# Recognition of alkyl hydroperoxide reductase E by a nanobody

A proline in a helical stretch of alkyl hydroperoxide reductase E marks the site considered here. Its nonpolar ring offers a small packing surface among charged neighbours, with loops and strands making up the rest of the site. The binder is a 122-residue nanobody (VHH). All structures and binding outcomes described here are computed predictions, not measurements.

Target sequence: MTTSIPPVGSEAPDFVLRDQHGEEIRLASYRDRSNVVLVFYPYAFSGPCTGELAAIRDRPELFAQADAVVLGVSCDAMYSLRVFDDTERLGFSLLSDWWPHGAAASLYGVFDADRGCAVRGTFVIDKAGVVRWSVVNPIPQPRDLDDYAQGLAALGRELG

Starting nanobody: QVQLVESGGGLVQAGGSLRLSCAASGRTDSTYSMAWFRRAPGKEREFVAAIFSPGDRIYYTDSVKGRFTISRDHAKNTVSLQMNSLRPEDTAVYYCAASRYSALFAGPTASWGQGTRVTVSA

A model of the two together, with the target as the first chain:
């Protein structure tokens, strides 16, 4: 019932989560400051999730050229995310949707209640807080970074 | 937190050159990326150039390739932007930014300078 994916052109649901270092991150704080690439993923340390996030880490120019920040979101506990970041040298925010469990993923319609984790949803959100592009893949299907470039290009196109 | 101060802006004729400098108050180590962004009047800020960590990987936006050179002096804790063959469309306020692992130039751990104005007259 609360599992609807925000459509392109809608306002991105706001939330507050802590990152891997305990810093409170409010999505709306990026409004008028930067574009946001919001990356939901099932589990820290898993091979597919590690591969997806490493691809983002390895192409920082893609996001800088789009004036975008990356926020990774999973239902892992904060300290697990700190170790994940330290181990993989990811270097972008990893937000803990651990408690209330999956609350942010549920707002975005990407929480899998049977598995207790997010599916592979990415939302590109502009500086007005509007969803400009998204992809939602089931858990077994990693996202392709080349699709992110396409999603980031949508930020440059006018909505009319 | 790192504090950044830009300098070197000014008025220059088209075809001329300027060198921008960005001094950091704290030491930026090998985990920090340094970038230049610019904002023209009435436009969104845009990425110009960066030295990304790790590996000091250098990237330029297409419109400045071959004309601008970014460099970093770790001993002096500075990043510079040499701007050659300047065009009127390069007119903007230029901002220096520092961020850990590059993709997060607007997060709470990122630092931005106050900007230095560059005006290129026809």
């Amino acid at each position: 019932m609360t599992t609807s994916i925000p459509p392109v052109g809608s306002e991105a649901p706001d939330f507050v989560l802590r990152d891997q270092h305990g810093e409170e991150i409010r999505l709306a704080s990026y409004r008028d400051r930067s574009n946001v690439v919001l990356v939901f993923y099932p589990y820290a340390f898993s091979g597919p999730c590690t591969g997806e996030l490493a691809a983002i880490r390895d192409r920082p120019e893609l996001f800088a050229q789009a004036d975008a920040v990356v926020l990774g979101v999973s239902c892992d506990a904060m300290y697990s995310l700190r170790v994940f970041d330290d181990t993989e040298r990811l270097g972008f925010s990893l937000l803990s949707d651990w408690w209330p469990h999956g609350a942010a993923a549920s707002l975005y319609g990407v929480f899998d209640a049977d598995r207790g984790c997010a599916v592979r949803g990415t939302f590109v959100i502009d500086k007005a807080g509007v969803v400009r592009w998204s992809v939602v893949n089931p858990i077994p299907q990693p996202r392709d970074l080349d699709d992110y470039a396409q999603g980031l290009a949508a930020l440059g196109r006018e909505l009319g | 937190q790192v504090q950044l101060v830009e300098s070197g802006g000014g008025l220059v004729q088209a075809g001329g050159s300027l060198r921008l400098s960005c001094a950091a108050s704290g030491r930026t180590d090998s985990t920090y990326s340094m970038a230049w962004f610019r904002r023209a009047p009435g436009k969104e800020r845009e990425f110009v150039a960066a030295i990304f960590s790790p590996g000091d990987r250098i990237y330029y936006t297409d419109s400045v390739k071959g004309r601008f050179t970014i460099s970093r002096d770790h001993a002096k804790n500075t990043v510079s932007l040499q701007m050659n063959s300047l065009r009127p469309e390069d007119t903007a306020v230029y901002y220096c930014a520092a961020s850990r692992y590059s993709a997060l130039f607007a997060g709470p751990t990122a630092s931005w300078g106050q900007g230095t104005r560059v005006t290129v007259s026809a």

Numbering runs sequentially along each chain and follows no antibody scheme. At the start, the proline, target Pro60, meets Phe52 and Arg57 of the binder's CDR2 loop. Phe52 also touches target Glu61 and Ala64, and binder Tyr59 rests on Glu61. In CDR3, Tyr101 lies against target Gly91, and Leu104 against target Val69.

The binder's framework also takes part. Its Glu44 and Arg45 form salt bridges with target Lys127 and Asp67, respectively, and its Phe47 covers target Ala64 and Gln65. Each candidate is made by substitution in the running best, initially this starting nanobody.

## CDR3 at the edges of the site

Candidate 1 combines Arg57Asn and Ser102Thr. Binder Arg57 rests on target Pro60, which Ser102 only grazes. Against the target, this variant is predicted to perform worse than the running best. It has no reliable modelled pose, and the effects of the two substitutions cannot be separated.

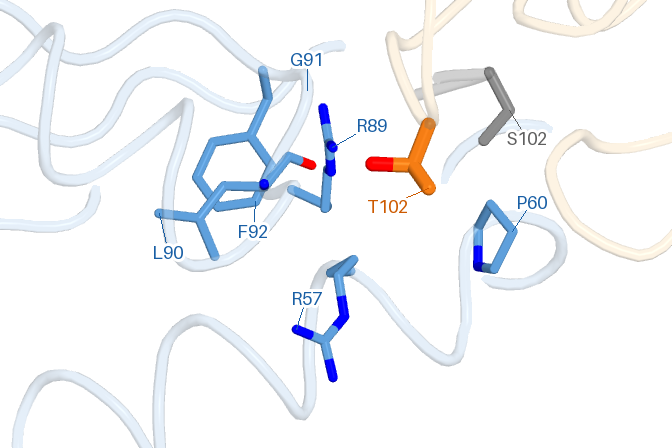
Ser102Thr, laid onto the earlier design's pose near target Pro60 and Gly91, with the old side chain gray, the new one orange and target residues blue. Throughout, dashed lines are the polar contacts of just the one model drawn; a bond that most other predictions lack is treated as absent in the text.

Candidate 2 carries Ala106Ser, at a CDR3 position lightly touching target Tyr30, Ser34 and Val69. The substitution appears to impair predicted binding. The serine's contacts are uncertain, but its hydroxyl may give up water without finding a hydrogen-bond partner.

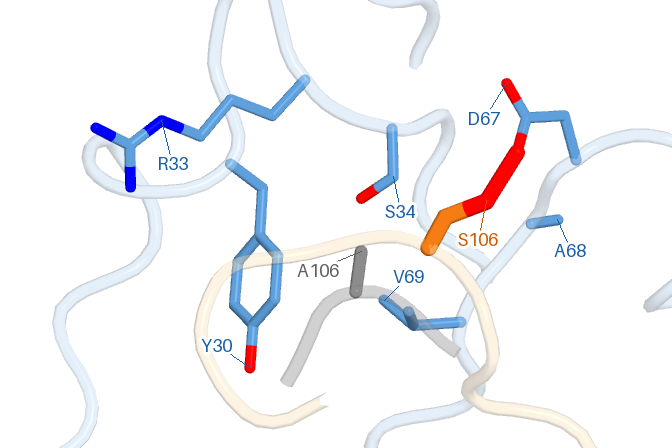
Ala106Ser beside target Tyr30, Ser34 and Val69.

## The helical stretch around target Pro60

Candidate 3 pairs Phe52Tyr with Tyr59Glu. The original rings both contact target Glu61, and Phe52 also reaches Pro60 and Ala64. Next to the running best, this variant is modelled to bind worse. No dependable pose emerges. A carboxylate near Glu61 could be repelled, and an added hydroxyl could crowd the helix, so either change may be responsible.

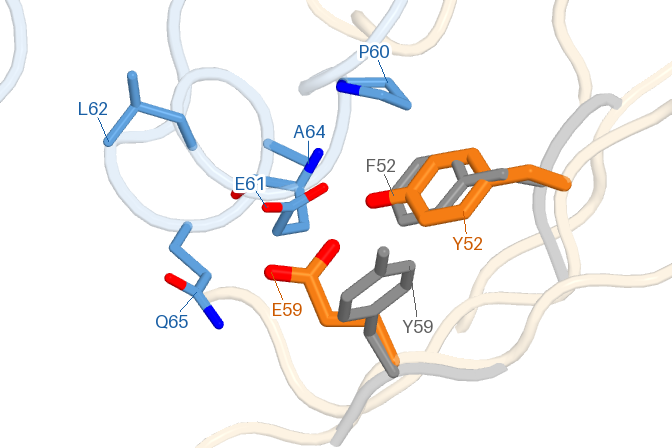
Phe52Tyr and Tyr59Glu, laid onto the earlier design's pose, with target Pro60, Glu61 and Ala64.

Candidate 4 makes Phe52Met and Arg57Phe, replacing both binder side chains that lie against target Pro60. We would expect its binding to be weaker than the running best's. Its geometry is unresolved, but the result suggests that hydrophobic character alone does not satisfy this patch.

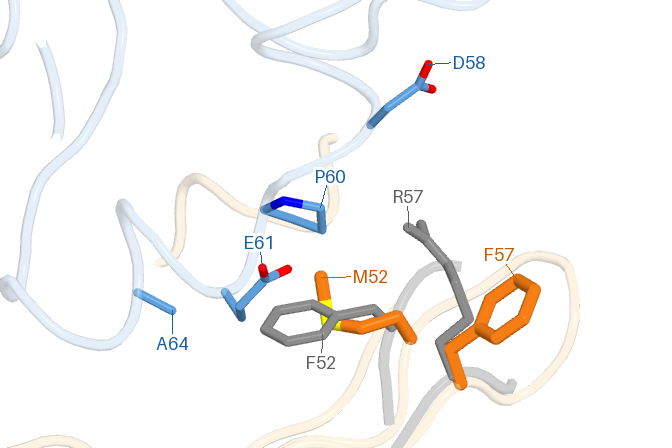
Phe52Met and Arg57Phe, laid onto the earlier design's pose, near target Asp58, Pro60 and Glu61.

Candidate 5 introduces Arg100Leu and Ala103Tyr in CDR3. Arg100 brushes target Gly91, while Ala103 has no lasting contact. The variant is predicted to perform worse than the running best. It cannot be placed with confidence, and either the lost charge or the bulky new ring could account for the decline.

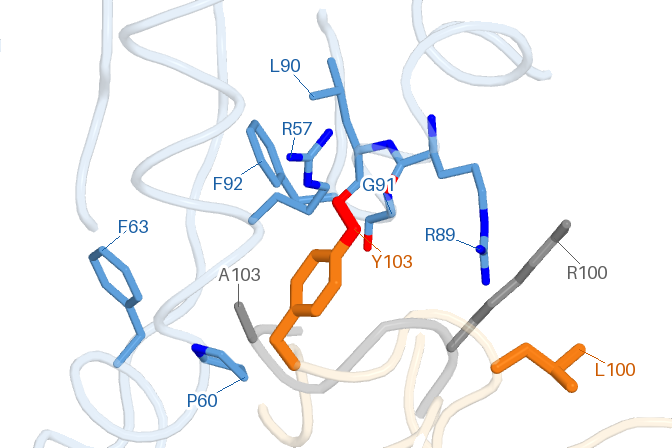
Arg100Leu and Ala103Tyr with target Pro60, Phe63, Gly91 and Phe92.

Candidate 6 has Arg57Leu alone, changing the binder side chain that leans on target Pro60. The substitution appears to impair modelled binding. No clear pose results. Leucine is well suited to packing against a proline, so arginine may supply something more, such as reach or charge.

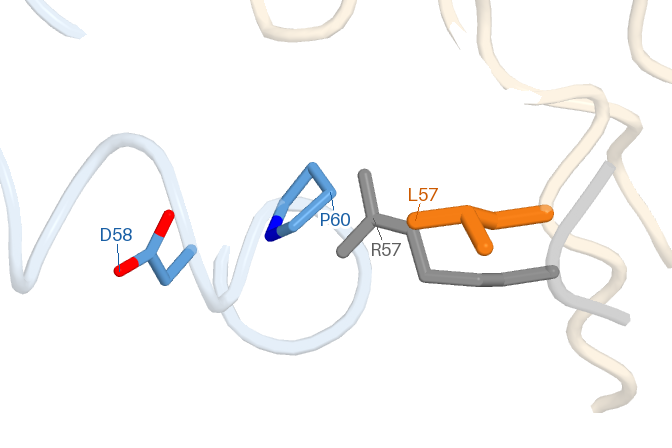
Binder Arg57Leu beside target Asp58 and Pro60.

Candidate 7 alters the same contact with Arg57His. Next to the running best, it is predicted to bind worse, and its contacts are undetermined. Histidine is polar but shorter than arginine and mostly uncharged. A long cation may be a better match for a surface bearing target Asp58 and Glu61.

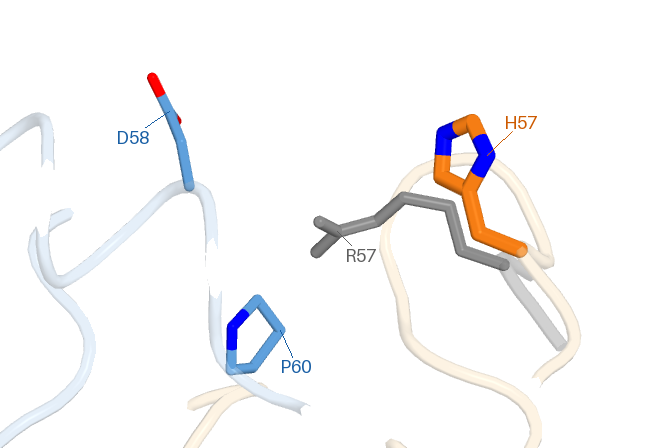
Binder Arg57His beside target Asp58 and Pro60.

## Between the helix and the target's Gly91 loop

Candidate 8 carries Ala103Leu, replacing a methyl group that makes no steady contact with the target. We would expect binding to be stronger than the running best's, and this variant takes its place. Leu103 packs against target Arg57 and Pro60, while its backbone hydrogen-bonds to that of target Gly91. The longer side chain probably fills space that alanine leaves empty, meeting the proline ring and the hydrocarbon stem of the target's arginine.

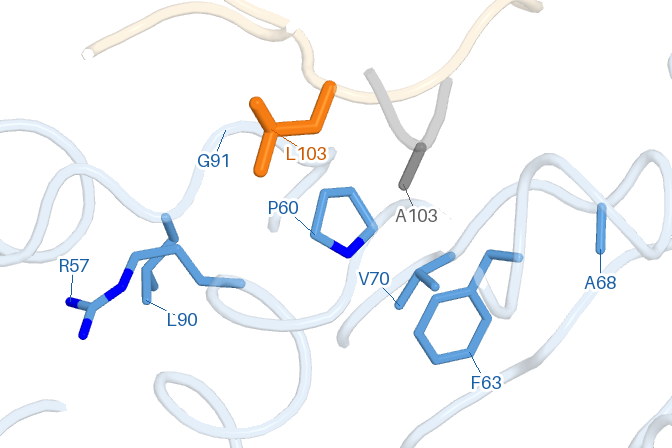
Ala103Leu among target Arg57, Pro60, Phe63, Val70 and Gly91.

With Leu103 carried forward, candidate 9 applies Tyr101Gly and Leu103Tyr. Tyr101 now only skims target Gly91, while Leu103 links the helix and the loop. The variant is computed to perform worse than the running best. No trustworthy pose is available. A rigid ring may fit less well than leucine, though the glycine could also loosen CDR3.

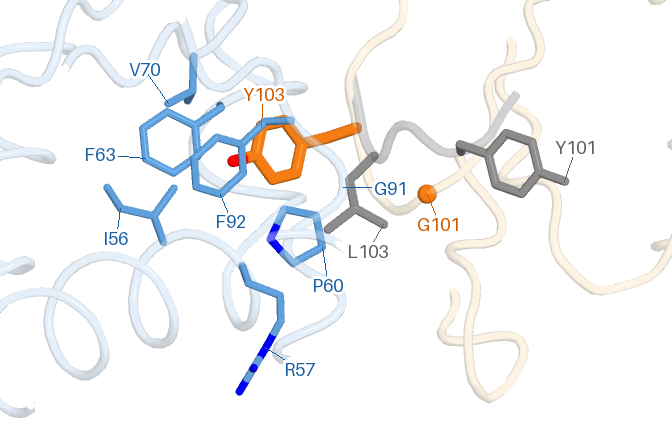
Tyr101Gly and Leu103Tyr with target Ile56, Pro60, Phe63 and Gly91.

Candidate 10 joins Arg57Ser to Leu103Tyr. In the running best, binder Arg57 hydrogen-bonds to the backbone of the target's own Arg57, a residue that Leu103 also touches. The pair appears to impair predicted binding severely. The new contacts are unknown, but disturbing two holds on one target residue is a plausible cause.

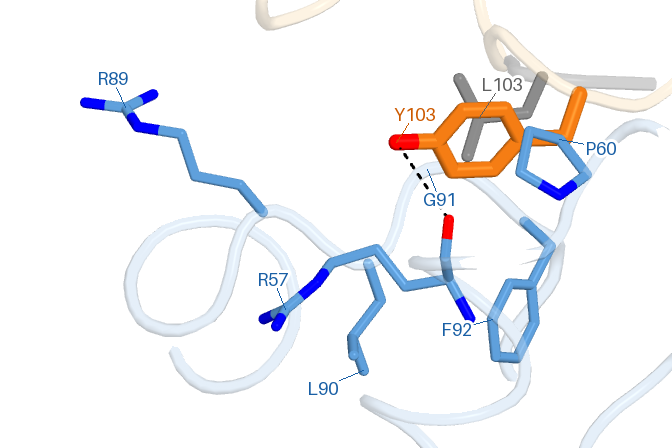
Leu103Tyr near target Arg57, Pro60 and Gly91.

## The flank around target Tyr30

Candidate 11 makes Ala106Val and Gly107Val. Ala106 now sits against target Ser34, and Gly107 grazes target Tyr30. Next to the running best, the variant is predicted to bind far worse. It settles into no reliable pose. Branched side chains may be too large for this close approach, or the loop may need glycine's backbone freedom.

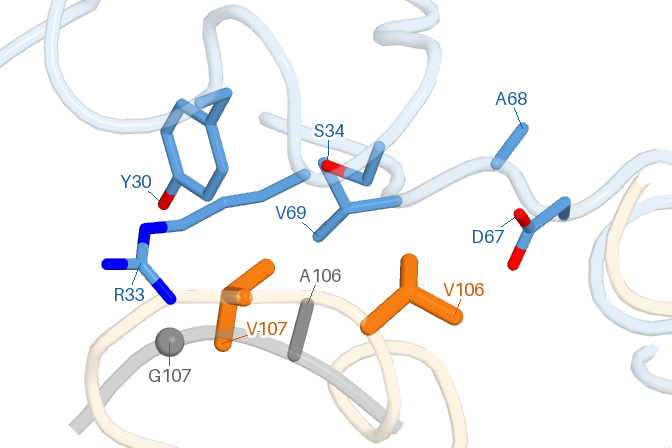
Ala106Val and Gly107Val with target Tyr30, Arg33, Ser34 and Asp67.

Candidate 12 carries Thr109Leu, at a CDR3 position with no persistent target contact. We would expect binding to be weaker than the running best's. The leucine cannot be located with confidence, and the contacts do not explain the loss.

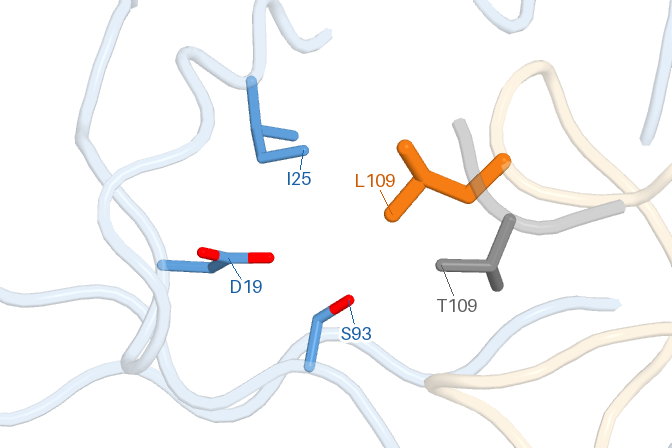
Thr109Leu near target Asp19, Ile25 and Ser93.

## The target backbone at Arg57 and Gly91

Candidate 13 combines Arg57Lys and Leu103Trp. The binder's arginine bonds to the target backbone, and the leucine contacts target Arg57, Pro60 and Gly91. The variant is predicted to perform worse than the running best, and its pose is uncertain. Lysine keeps the charge but lacks arginine's hydrogen-bond geometry, while tryptophan may be oversized. Either could matter.

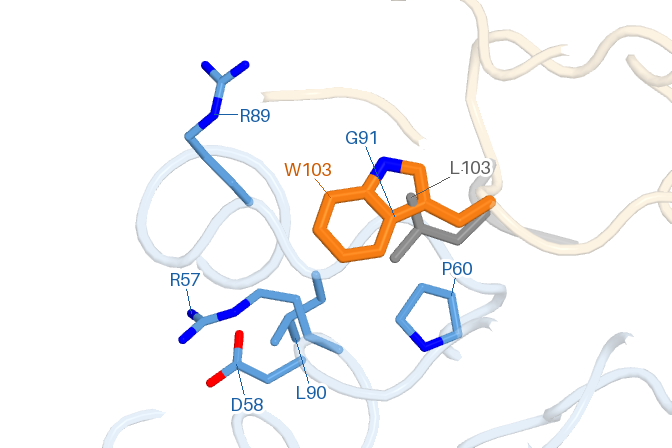
Leu103Trp near target Arg57, Pro60 and Gly91.

Candidate 14 repeats Arg57Leu, now with Leu103 present and the binder's arginine bonded to the backbone of target Arg57. The substitution appears to impair computed binding greatly. No firm pose is obtained, but a leucine side chain cannot donate that hydrogen bond, which may explain why the penalty exceeds that in candidate 6.

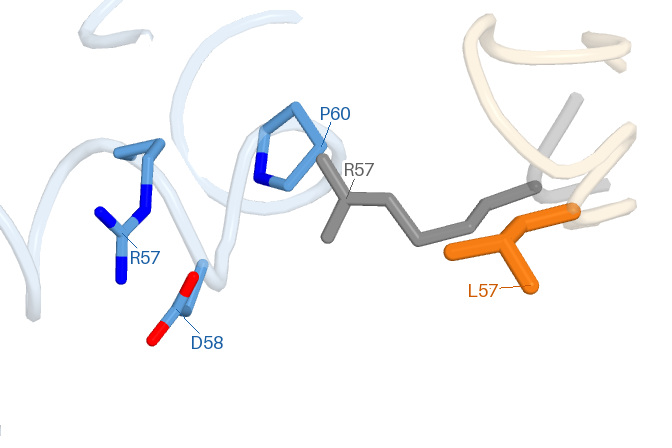
Binder Arg57Leu with target Arg57, Asp58 and Pro60.

Candidate 15 introduces Ser102Arg. In the running best, this serine hydrogen-bonds to the backbone of target Gly91. Next to that design, the variant is modelled to bind far worse. Where the arginine goes is unclear. A serine must lie close to its partner to form such a bond, which probably leaves little room for a long, charged replacement.

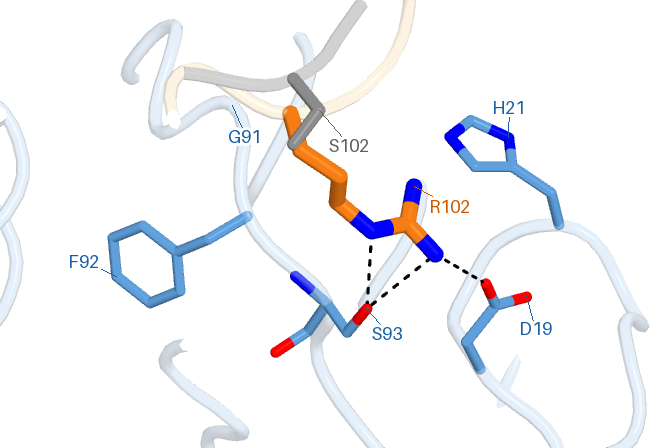
Ser102Arg near target His21, Gly91 and Phe92.

## CDR3 along the target's strands and adjoining loops

Candidate 16 pairs Ile58Thr with Leu104Ile. Ile58, in CDR2, has no stable target contact, whereas Leu104 lies on the strand bearing target Val69 and Val70. We would expect binding to be much weaker than the running best's. The new contacts are unresolved. Branching nearer the backbone at position 104 could spoil the fit, or the threonine could unsettle CDR2.

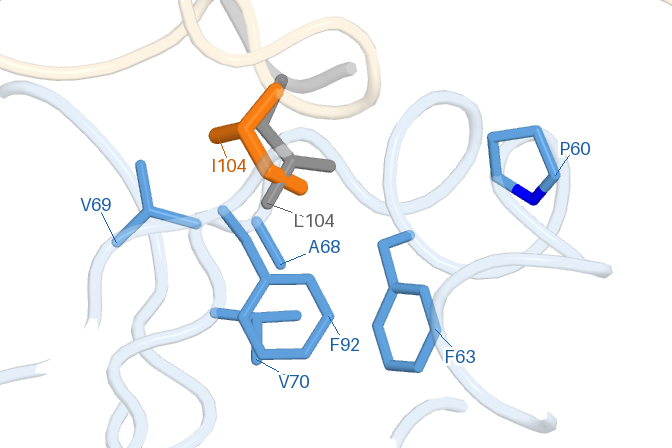
Leu104Ile with target Phe63, Val69, Val70 and Phe92.

Candidate 17 combines Phe105Leu and Thr109Leu, two CDR3 positions where the original residues make no steady contact. Against the target, the variant is predicted to perform far better than the running best, and both substitutions are carried forward. Leu105 still has no lasting contact, and Leu109 only brushes target Ile25, Tyr30 and Ser93. New packing appears elsewhere, with binder Leu103 reaching target Ile56 and binder Leu104 reaching target Phe92.

The benefit therefore seems indirect, perhaps a reseating of the loop. Thr109Leu alone is unfavorable in candidate 12, so Phe105Leu makes the difference when Leu109 is present. Whether it would help by itself is untested.

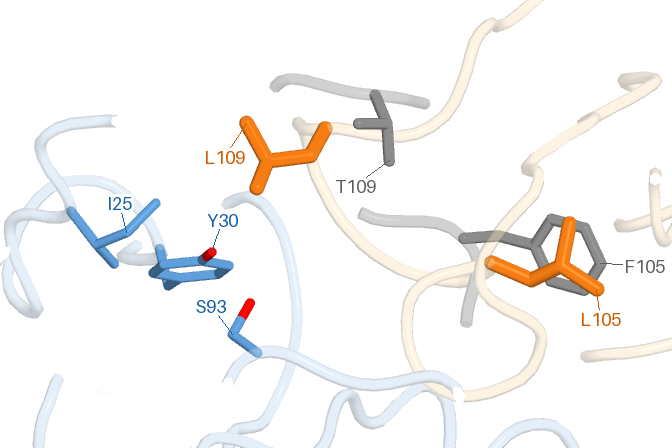
Phe105Leu and Thr109Leu with target Ile25, Tyr30 and Ser93.

Candidate 18 carries Tyr101Gly. In the new running best, the tyrosine hydrogen-bonds to target His21 and rests on Gly91. The substitution appears to have essentially no effect on predicted binding, and the running best keeps its tyrosine. Glycine retains only a faint touch on Gly91, suggesting that the ring's contacts add little net benefit. This also points to Leu103Tyr as the likelier liability in candidate 9, although the backgrounds differ.

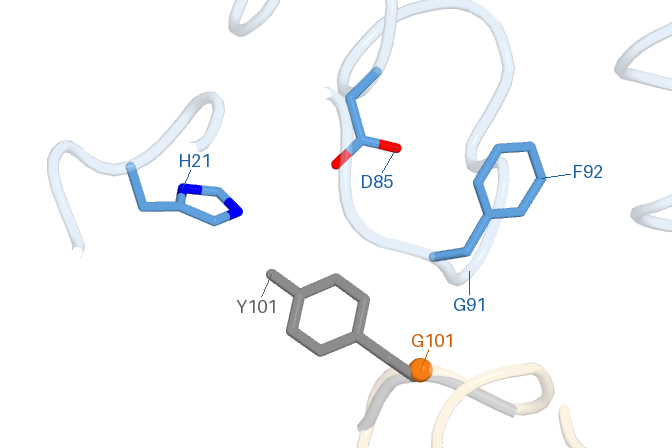
Tyr101Gly near target His21, Asp85 and Gly91.

## The interface as a whole

The best design overall is candidate 17, which carries Ala103Leu, Phe105Leu and Thr109Leu. It is predicted to bind far better than the start, and its interface is modelled with confidence.

Final sequence: QVQLVESGGGLVQAGGSLRLSCAASGRTDSTYSMAWFRRAPGKEREFVAAIFSPGDRIYYTDSVKGRFTISRDHAKNTVSLQMNSLRPEDTAVYYCAASRYSLLLAGPLASWGQGTRVTVSA

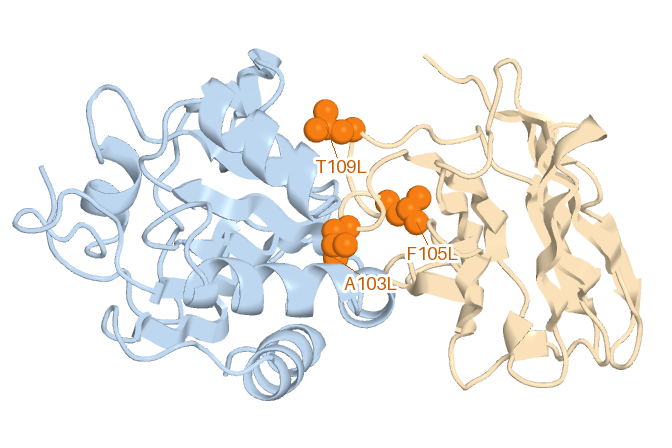
The whole final complex, with the target pale blue, the binder pale orange and the side chains that differ from the start as orange spheres.

The predictions favor leucine at binder position 103, where it contacts target Ile56, Arg57, Pro60, Phe63 and Phe92 and forms backbone hydrogen bonds with Val70 and Gly91. Alanine does less well, and every candidate with tyrosine or tryptophan there loses ground, though each has a second substitution. Around this anchor, the favored CDR3 keeps small residues at 102, 106 and 107, Leu104 against target Phe92, and Pro108 against target Tyr30 and Arg33. Leucines at 105 and 109 are favored together, while the ring at 101 seems dispensable.

In CDR2, the predictions favor keeping the aromatic Phe52 and Tyr59 on the target helix, although neither is varied alone. They also favor arginine at binder position 57, even though it shows no steady contact in the final complex. The framework's Glu44 and Arg45 salt bridges and Phe47 packing are present in both starting and final designs, but are never tested.

On these predictions, the changes to avoid are replacing binder Arg57, putting large rings at 103, enlarging the small CDR3 residues that lie close to the target, and introducing Leu109 while Phe105 remains.